User: What surface does my 94-residue minibinder cover on its target, the cyanophage baseplate Pam3 plug gp18 domain-containing protein from Enterobacterales?

Target: MQFNEIPLSPDNQQFRVLLGDTTYTLRIIWRDAAGWIMDVMDSGGAALLSGVPLLTGVNLLRQYPQLGIDGALVVATDKGAPDEPTKTNLGTYSHLIFVQE

Starting binder: MTGKEKNSLAFATKFFGGEGMAKKGLKILDKLDKVYPIIYKNVKDDRIYRKNVKKMRKLFRELRELMKDNKGAVKFIRFLEQFAIEQLEKKRAQ

This is the structural model for those sequences.
């Protein structure tokens, strides 16, 4: 089992990332009522999934098996940090992690 | 200590909430790193599989006990346990 942290900052951001064998574009946006929200696009910018909240302890890609991503995107929080990512602690005390076999 | 081990200690120190807790957590992770290959190599042997899966689950329970005061960390550790079991069951079904 291997872990790769996807570096984040507490900013609205969009960047390319390799998940398994395929490069995707991730967009991470803070929405006041919903928290940090992830969208995933293909390399050409076409939307693949939208509106996924960054919550701890679940595979964020669980409902999208058709993408064929061999792994899981999971949020972890450090000891002493809030149980879910906050507006200000993303990437510092809360982490987005790609987990593979 | 290698560069990979130094990086793991830095991450573990933040995650576990201090160097002392990180050393305890890393010892448990070391034991998991030894048990998982035994299970993976022996997925067709029911006795070895069941025995070592039970051992692996106990080690994940020890990690959760270490982190019991942080629900986010406990959720992540539960996810890792379930992910490991699912990968082993996929291998076993092949």
């Amino acid at each position: 089992m291997q872990f790769n942290e996807i570096p984040l900052s507490p900013d609205n951001q969009q960047f390319r990332v390799l998940l398994g064998d395929t490069t995707y574009t991730l967009r991470i946006i803070w929405r006041d009522a919903a928290g940090w929200i992830m969208d995933v696009m293909d390399s050409g910018g076409a939307a693949l999934l939208s509106g996924v909240p960054l919550l701890t302890g679940v595979n964020l890609l669980r409902q999208y098996p058709q993408l064929g991503i061999d792994g899981a995107l999971v949020v972890a929080t450090d000891k002493g940090a809030p149980d879910e990512p906050t507006k200000t602690n993303l990437g510092t005390y809360s982490h987005l992690i790609f987990v593979q076999e | 200590m290698t560069g990979k081990e130094k990086n793991s200690l830095a991450f573990a120190t933040k995650f576990f909430g201090g160097e002392g807790m990180a050393k305890k957590g890393l010892k448990i992770l070391d034991k998991l790193d030894k048990v998982y290959p035994i299970i993976y190599k022996n997925v067709k042997d029911d006795r070895i599989y069941r025995k070592n899966v039970k051992k692996m689950r106990k080690l994940f329970r020890e990690l959760r006990e270490l982190m019991k005061d942080n629900k986010g960390a406990v959720k992540f550790i539960r996810f890792l346990e379930q992910f490991a079991i699912e990968q082993l069951e996929k291998k076993r079904a092949q």

Expert: Mainly through helix 4, it covers a hydrophobic strand surface that includes target Ala72, Val74, Ala76, Ile97 and Val99, along with target loops around Gly57 and Asp78 to Asp83. All structures and binding effects here are computational judgments, not measurements.

User: Is binding lost by changing binder glycine 72 to asparagine?

Expert: No, a large gain is predicted. Gly72, in helix 4, makes a backbone hydrogen bond to target Asp83. Asn72 instead bonds to target Thr77 and the backbone of Asp78 and Ala81, so its amide probably anchors this loop. The binder shifts, and its Asp33 bonds to the target Met1 backbone. This mutant becomes the working design.

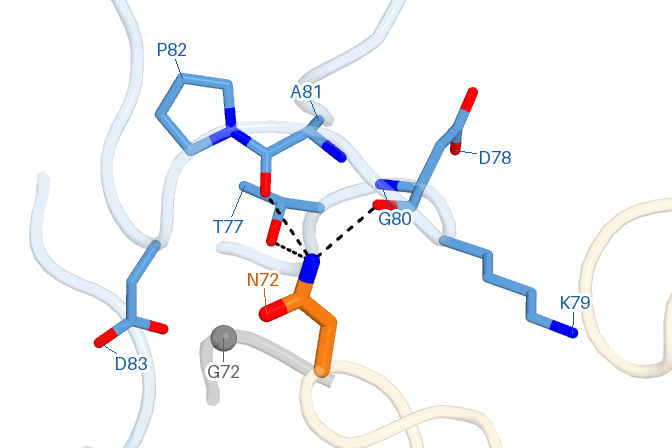
Glycine 72 to asparagine beside target Thr77 to Asp83, with the old residue gray, the new orange and the target blue. These views use one predicted model apiece and draw its polar contacts as dashes; the text goes by what most predictions agree on, which may be fewer bonds.

User: Evaluate lysine 4 to leucine with phenylalanine 83 to serine.

Expert: This mutant probably falls far below the working design. Lys4 in helix 1 rests against target Gln2, and Phe83 in helix 4 against target Gly71 and Ala72. Neither replacement keeps a stable contact, and either could be responsible.

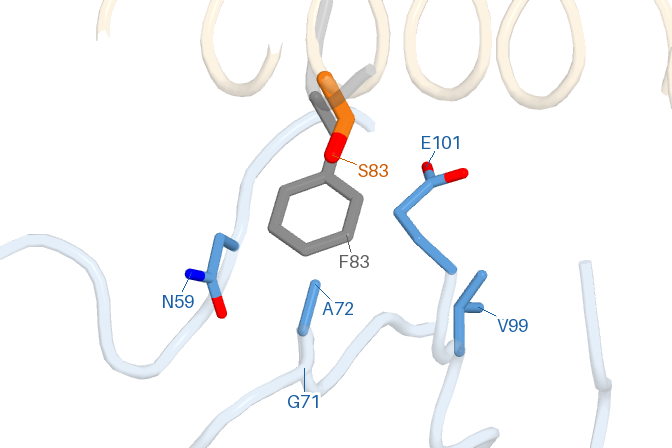
Phenylalanine 83 to serine near target Gly71, Ala72 and Val99.

User: Summarise the effect of phenylalanine 11 to valine.

Expert: Reduced predicted binding. Phe11 in helix 1 spans target Phe3 and Ile97, whereas valine reaches only Phe3, probably leaving that hydrophobic patch less covered.

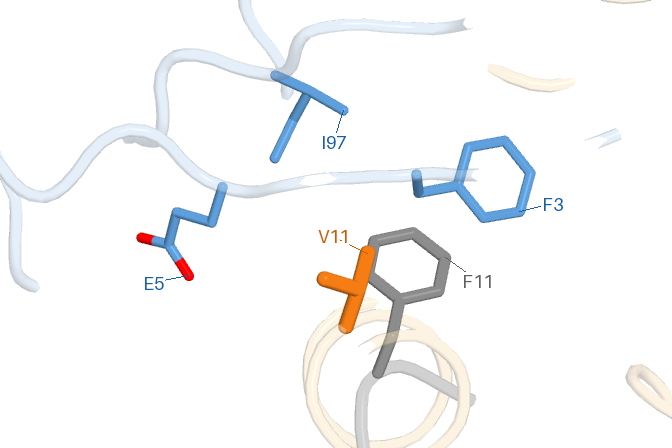
Phenylalanine 11 to valine near target Phe3, Glu5 and Ile97.

User: Is binding lost with phenylalanine 83 to lysine?

Expert: Yes, predicted binding declines sharply. Lysine still touches target Ala72 and forms a salt bridge with target Glu101, but loses Gly71, while binder Phe76 leaves target Ile97. A charge pair apparently cannot replace the ring's packing.

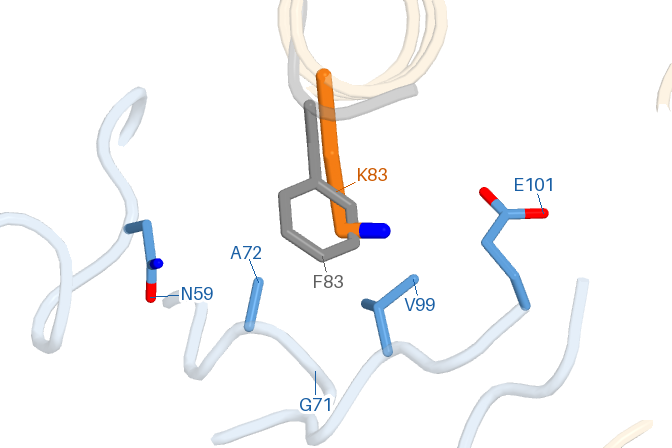
Phenylalanine 83 to lysine near target Gly71, Ala72 and Glu101.

User: How does phenylalanine 11 to isoleucine compare with the working design?

Expert: It probably underperforms. Isoleucine touches target Phe3 and Glu5 but, like valine, misses Ile97. Being hydrophobic seems insufficient in this setting.

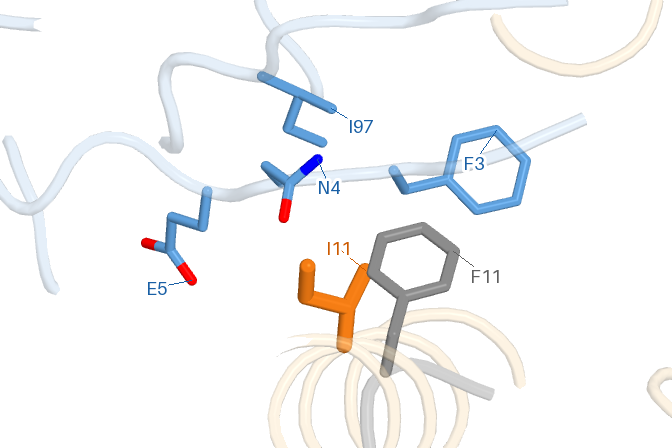
Phenylalanine 11 to isoleucine near target Phe3, Glu5 and Ile97.

User: Sum up leucine 80 to phenylalanine with phenylalanine 83 to leucine.

Expert: Greatly reduced predicted binding. In the working design, Leu80 in helix 4 nestles against target Met1, Phe3 and Val99, and Phe83 covers target Gly71 and Ala72. The mutant cannot be placed reliably on the target, so its contacts offer no explanation.

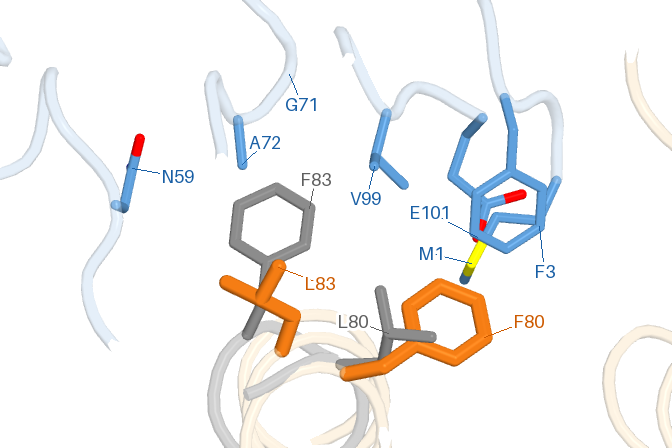
Leucine 80 to phenylalanine and phenylalanine 83 to leucine near target Met1, Phe3, Ala72 and Val99.

User: Does phenylalanine 11 to glutamine cost binding?

Expert: No, predicted binding is roughly preserved. Glutamine only grazes target Gln2 and Phe3, but the binder shifts, bringing its Ala12 onto target Phe3 and its Phe15 onto target Glu5 and His95. These contacts may offset the missing ring. The change is not carried forward.

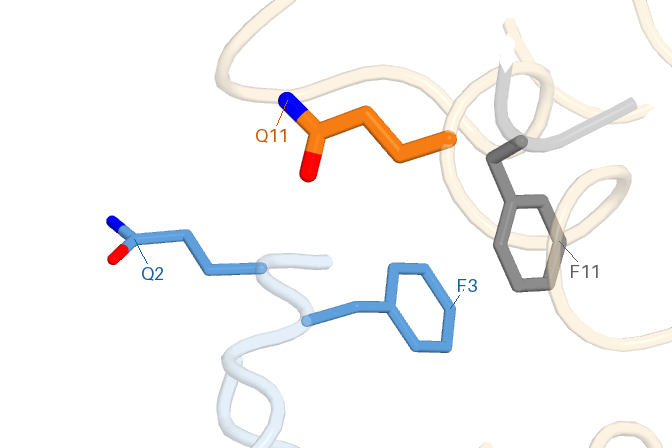
Phenylalanine 11 to glutamine near target Gln2 and Phe3, with the old binder overlaid on the new pose.

User: Evaluate phenylalanine 60 to isoleucine with lysine 75 to asparagine.

Expert: It probably does far worse than the working design. Phe60 in helix 3 touches target Met1, while Lys75 in helix 4 hydrogen-bonds to target Thr56 and pairs with the charge of target Asp83. The mutant has no trustworthy modelled arrangement, and neither change can be singled out.

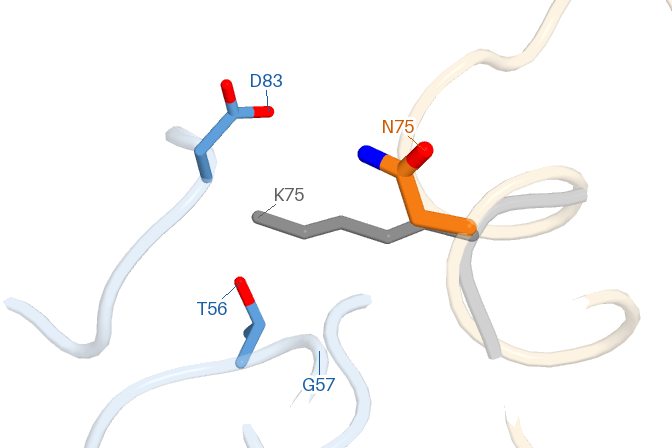
Lysine 75 to asparagine near target Thr56, Gly57 and Asp83.

User: What is the binding consequence of asparagine 72 to serine?

Expert: Much weaker predicted binding. Serine still bonds to target Thr77 but loses the bonds to the backbone of target Asp78 and Ala81. Its short hydroxyl side chain probably cannot bridge the loop as the amide does.

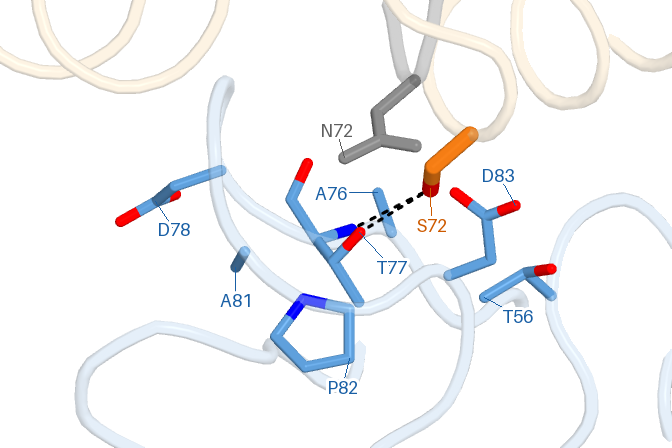
Asparagine 72 to serine near target Thr77, Asp78 and Ala81.

User: Is binding lost with tyrosine 36 to arginine plus asparagine 70 to glutamate?

Expert: No, it is predicted to stay about level. Tyr36 in helix 2 already touches target Glu101, and Asn70 in a binder loop touches target Lys79. Both contacts become salt bridges, but other interactions go, including binder Asp33's bond to target Met1, perhaps cancelling any gain. Neither change is kept.

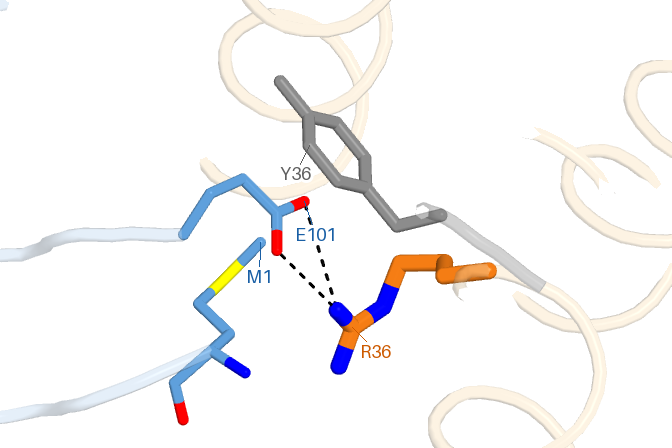
Tyrosine 36 to arginine near target Met1 and Glu101.

User: Weigh leucine 80 to phenylalanine alone against the working design.

Expert: It probably underperforms by a wide margin. The ring keeps target Met1 and Phe3 but loses Val99, and binder Asp33 loses its bond to target Met1. Phenylalanine may be too bulky for the space leucine occupies.

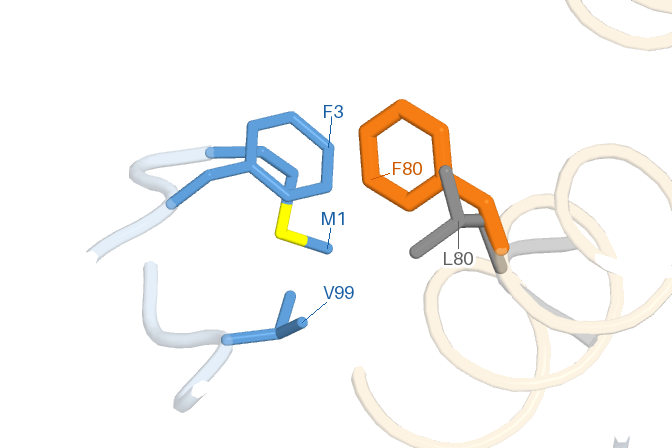
Leucine 80 to phenylalanine near target Met1, Phe3 and Val99.

User: Summarise phenylalanine 11 to valine with phenylalanine 15 to leucine.

Expert: Enhanced predicted binding. Val11 again gives up target Ile97, but Leu15, a turn along helix 1, covers target Phe3 and Ile97, whereas Phe15 has no lasting contact. Binder Leu29 also reaches target Phe3. Since valine alone fares worse, leucine makes the difference in this pairing, probably by filling the vacated space. This mutant becomes the working design.

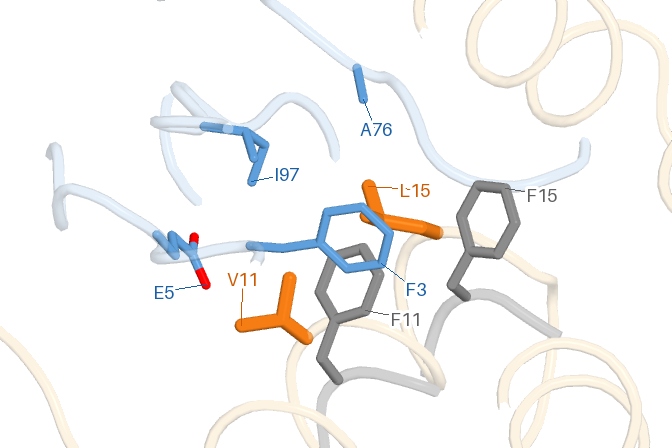
Phenylalanine 11 to valine and phenylalanine 15 to leucine near target Phe3, Ala76 and Ile97.

User: Is binding lost with phenylalanine 79 to tyrosine?

Expert: Yes, modelled binding declines. From helix 4, either ring lies against target Gly57, Val58, Asn59, Ala72 and Val74, so the local contacts do not explain it. The hydroxyl may be awkward to bury, and binder Leu15 also loses target Phe3 and Ile97.

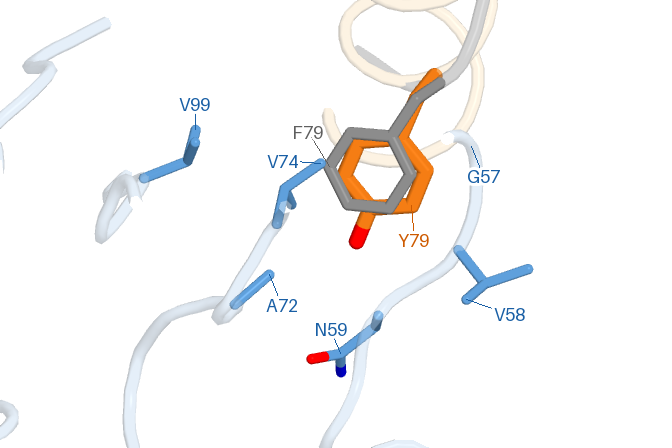
Phenylalanine 79 to tyrosine near target Gly57 to Asn59, Ala72 and Val74.

User: Evaluate leucine 15 to proline.

Expert: It probably trails the working design badly. Proline touches target Ala76 in place of Phe3 and Ile97, and binder Leu29 leaves target Phe3. Lacking a backbone amide hydrogen, proline may also distort helix 1.

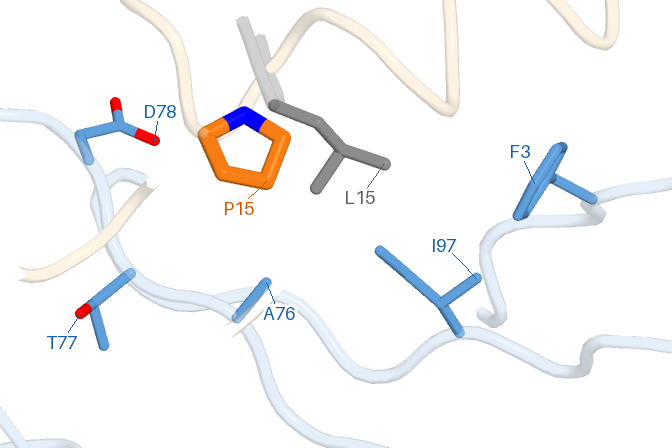
Leucine 15 to proline near target Phe3, Ala76 and Ile97.

User: Sum up asparagine 72 to threonine with leucine 80 to valine.

Expert: Sharply reduced predicted binding. Like serine, threonine holds target Thr77 but misses the backbone of Asp78 and Ala81. The shorter Val80 no longer reaches target Val99. Both losses may contribute.

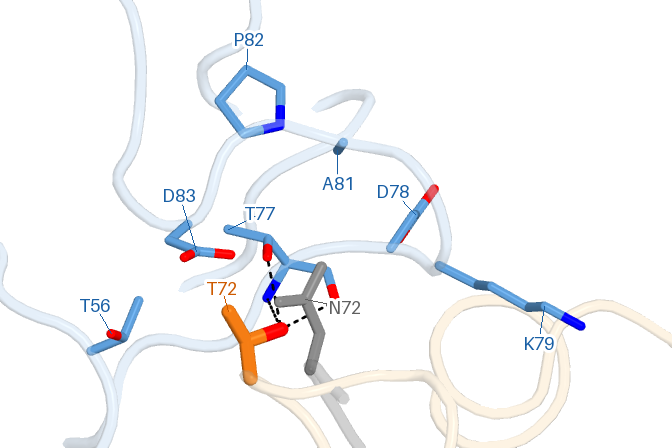
Asparagine 72 to threonine near target Thr77, Asp78, Ala81 and Asp83.

User: Does serine 8 to asparagine cost binding?

Expert: No, a gain is predicted. Ser8 in helix 1 has no consistent partner, whereas asparagine leans on target Phe3 and hydrogen-bonds to the backbone of target Met1 and Phe3, probably securing the start of that chain. Binder Asn7 also bonds to target Asn4, Val11 reaches target Ile97, and Leu15 moves to target Ala76. This becomes the working design.

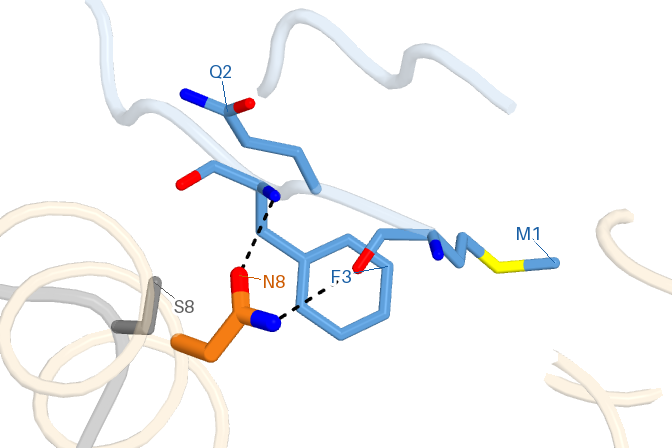
Serine 8 to asparagine near target Met1, Gln2 and Phe3.

User: How does valine 11 to phenylalanine compare with the working design?

Expert: It probably underperforms. Both side chains touch target Phe3 and Ile97, but with the ring, binder Lys4 leaves target Gln2, and binder Asn7 and Asn8 lose their respective bonds to target Asn4 and Met1. With Asn8 and Leu15 present, the extra bulk may displace helix 1.

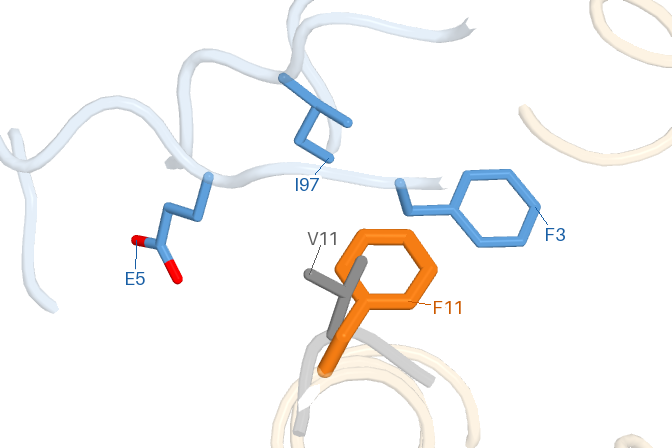
Valine 11 to phenylalanine near target Phe3, Glu5 and Ile97.

User: Summarise asparagine 8 to valine with asparagine 70 to glutamate.

Expert: Greatly reduced predicted binding. Valine's side chain cannot form hydrogen bonds and merely brushes target Phe3, while Glu70 stays against target Lys79. Glutamate is tolerated in the earlier pairing with Arg36, so position 8 is the likelier cause, though it is not isolated.

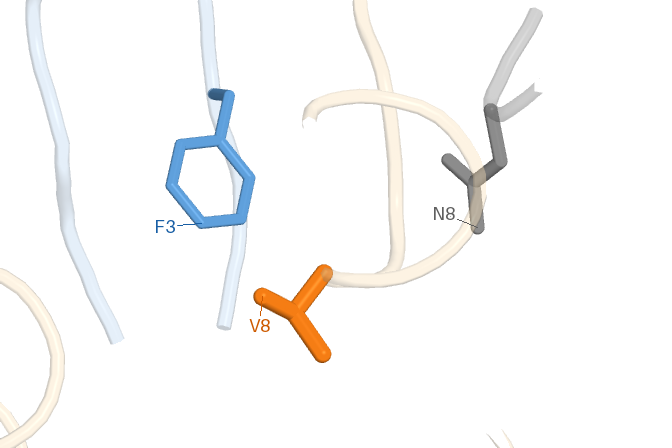
Asparagine 8 to valine near target Phe3, with the old binder overlaid on the new pose.

User: Which design ranks highest overall?

Expert: The one combining serine 8 to asparagine, phenylalanine 11 to valine, phenylalanine 15 to leucine and glycine 72 to asparagine. Its interface is confidently modelled, and it is predicted to bind far better than the start.

Its sequence: MTGKEKNNLAVATKLFGGEGMAKKGLKILDKLDKVYPIIYKNVKDDRIYRKNVKKMRKLFRELRELMKDNKNAVKFIRFLEQFAIEQLEKKRAQ

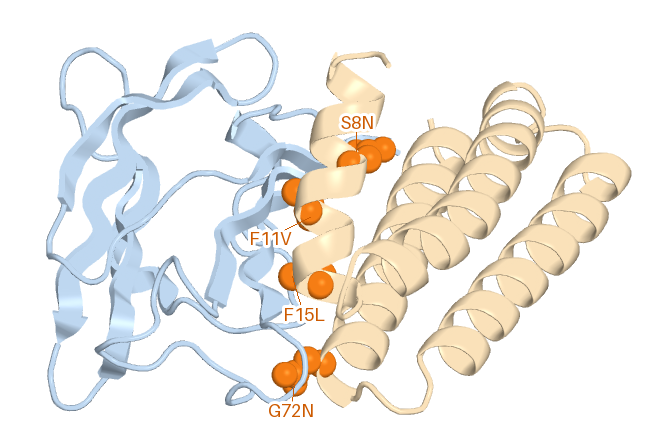
The whole complex, with the target pale blue, the binder pale orange and side chains that differ from the start as orange spheres.

User: What does this target want from a binder?

Expert: The predictions favor a closely fitted hydrophobic face on helix 4: Phe76 over target Phe3, Val74 and Ala76, Phe79 between the target's Gly57 loop and Val74, Leu80 against target Met1, Phe3 and Val99, and Phe83 over target Gly71 and Ala72.

Around that face, they favor amides that reach the target's backbone, with Asn72 at target Asp78 and Ala81 and Asn8 at target Met1 and Phe3, while binder Lys75 pairs with target Asp83. In helix 1, size depends on the neighbours: Val11 is favored alongside Leu15, but not alongside Phe15.

They disfavor small hydroxyl side chains at binder position 72, tyrosine at 79, phenylalanine at 80, lysine at 83 and proline at 15. Adding salt bridges at 36 and 70 together brings no predicted advantage.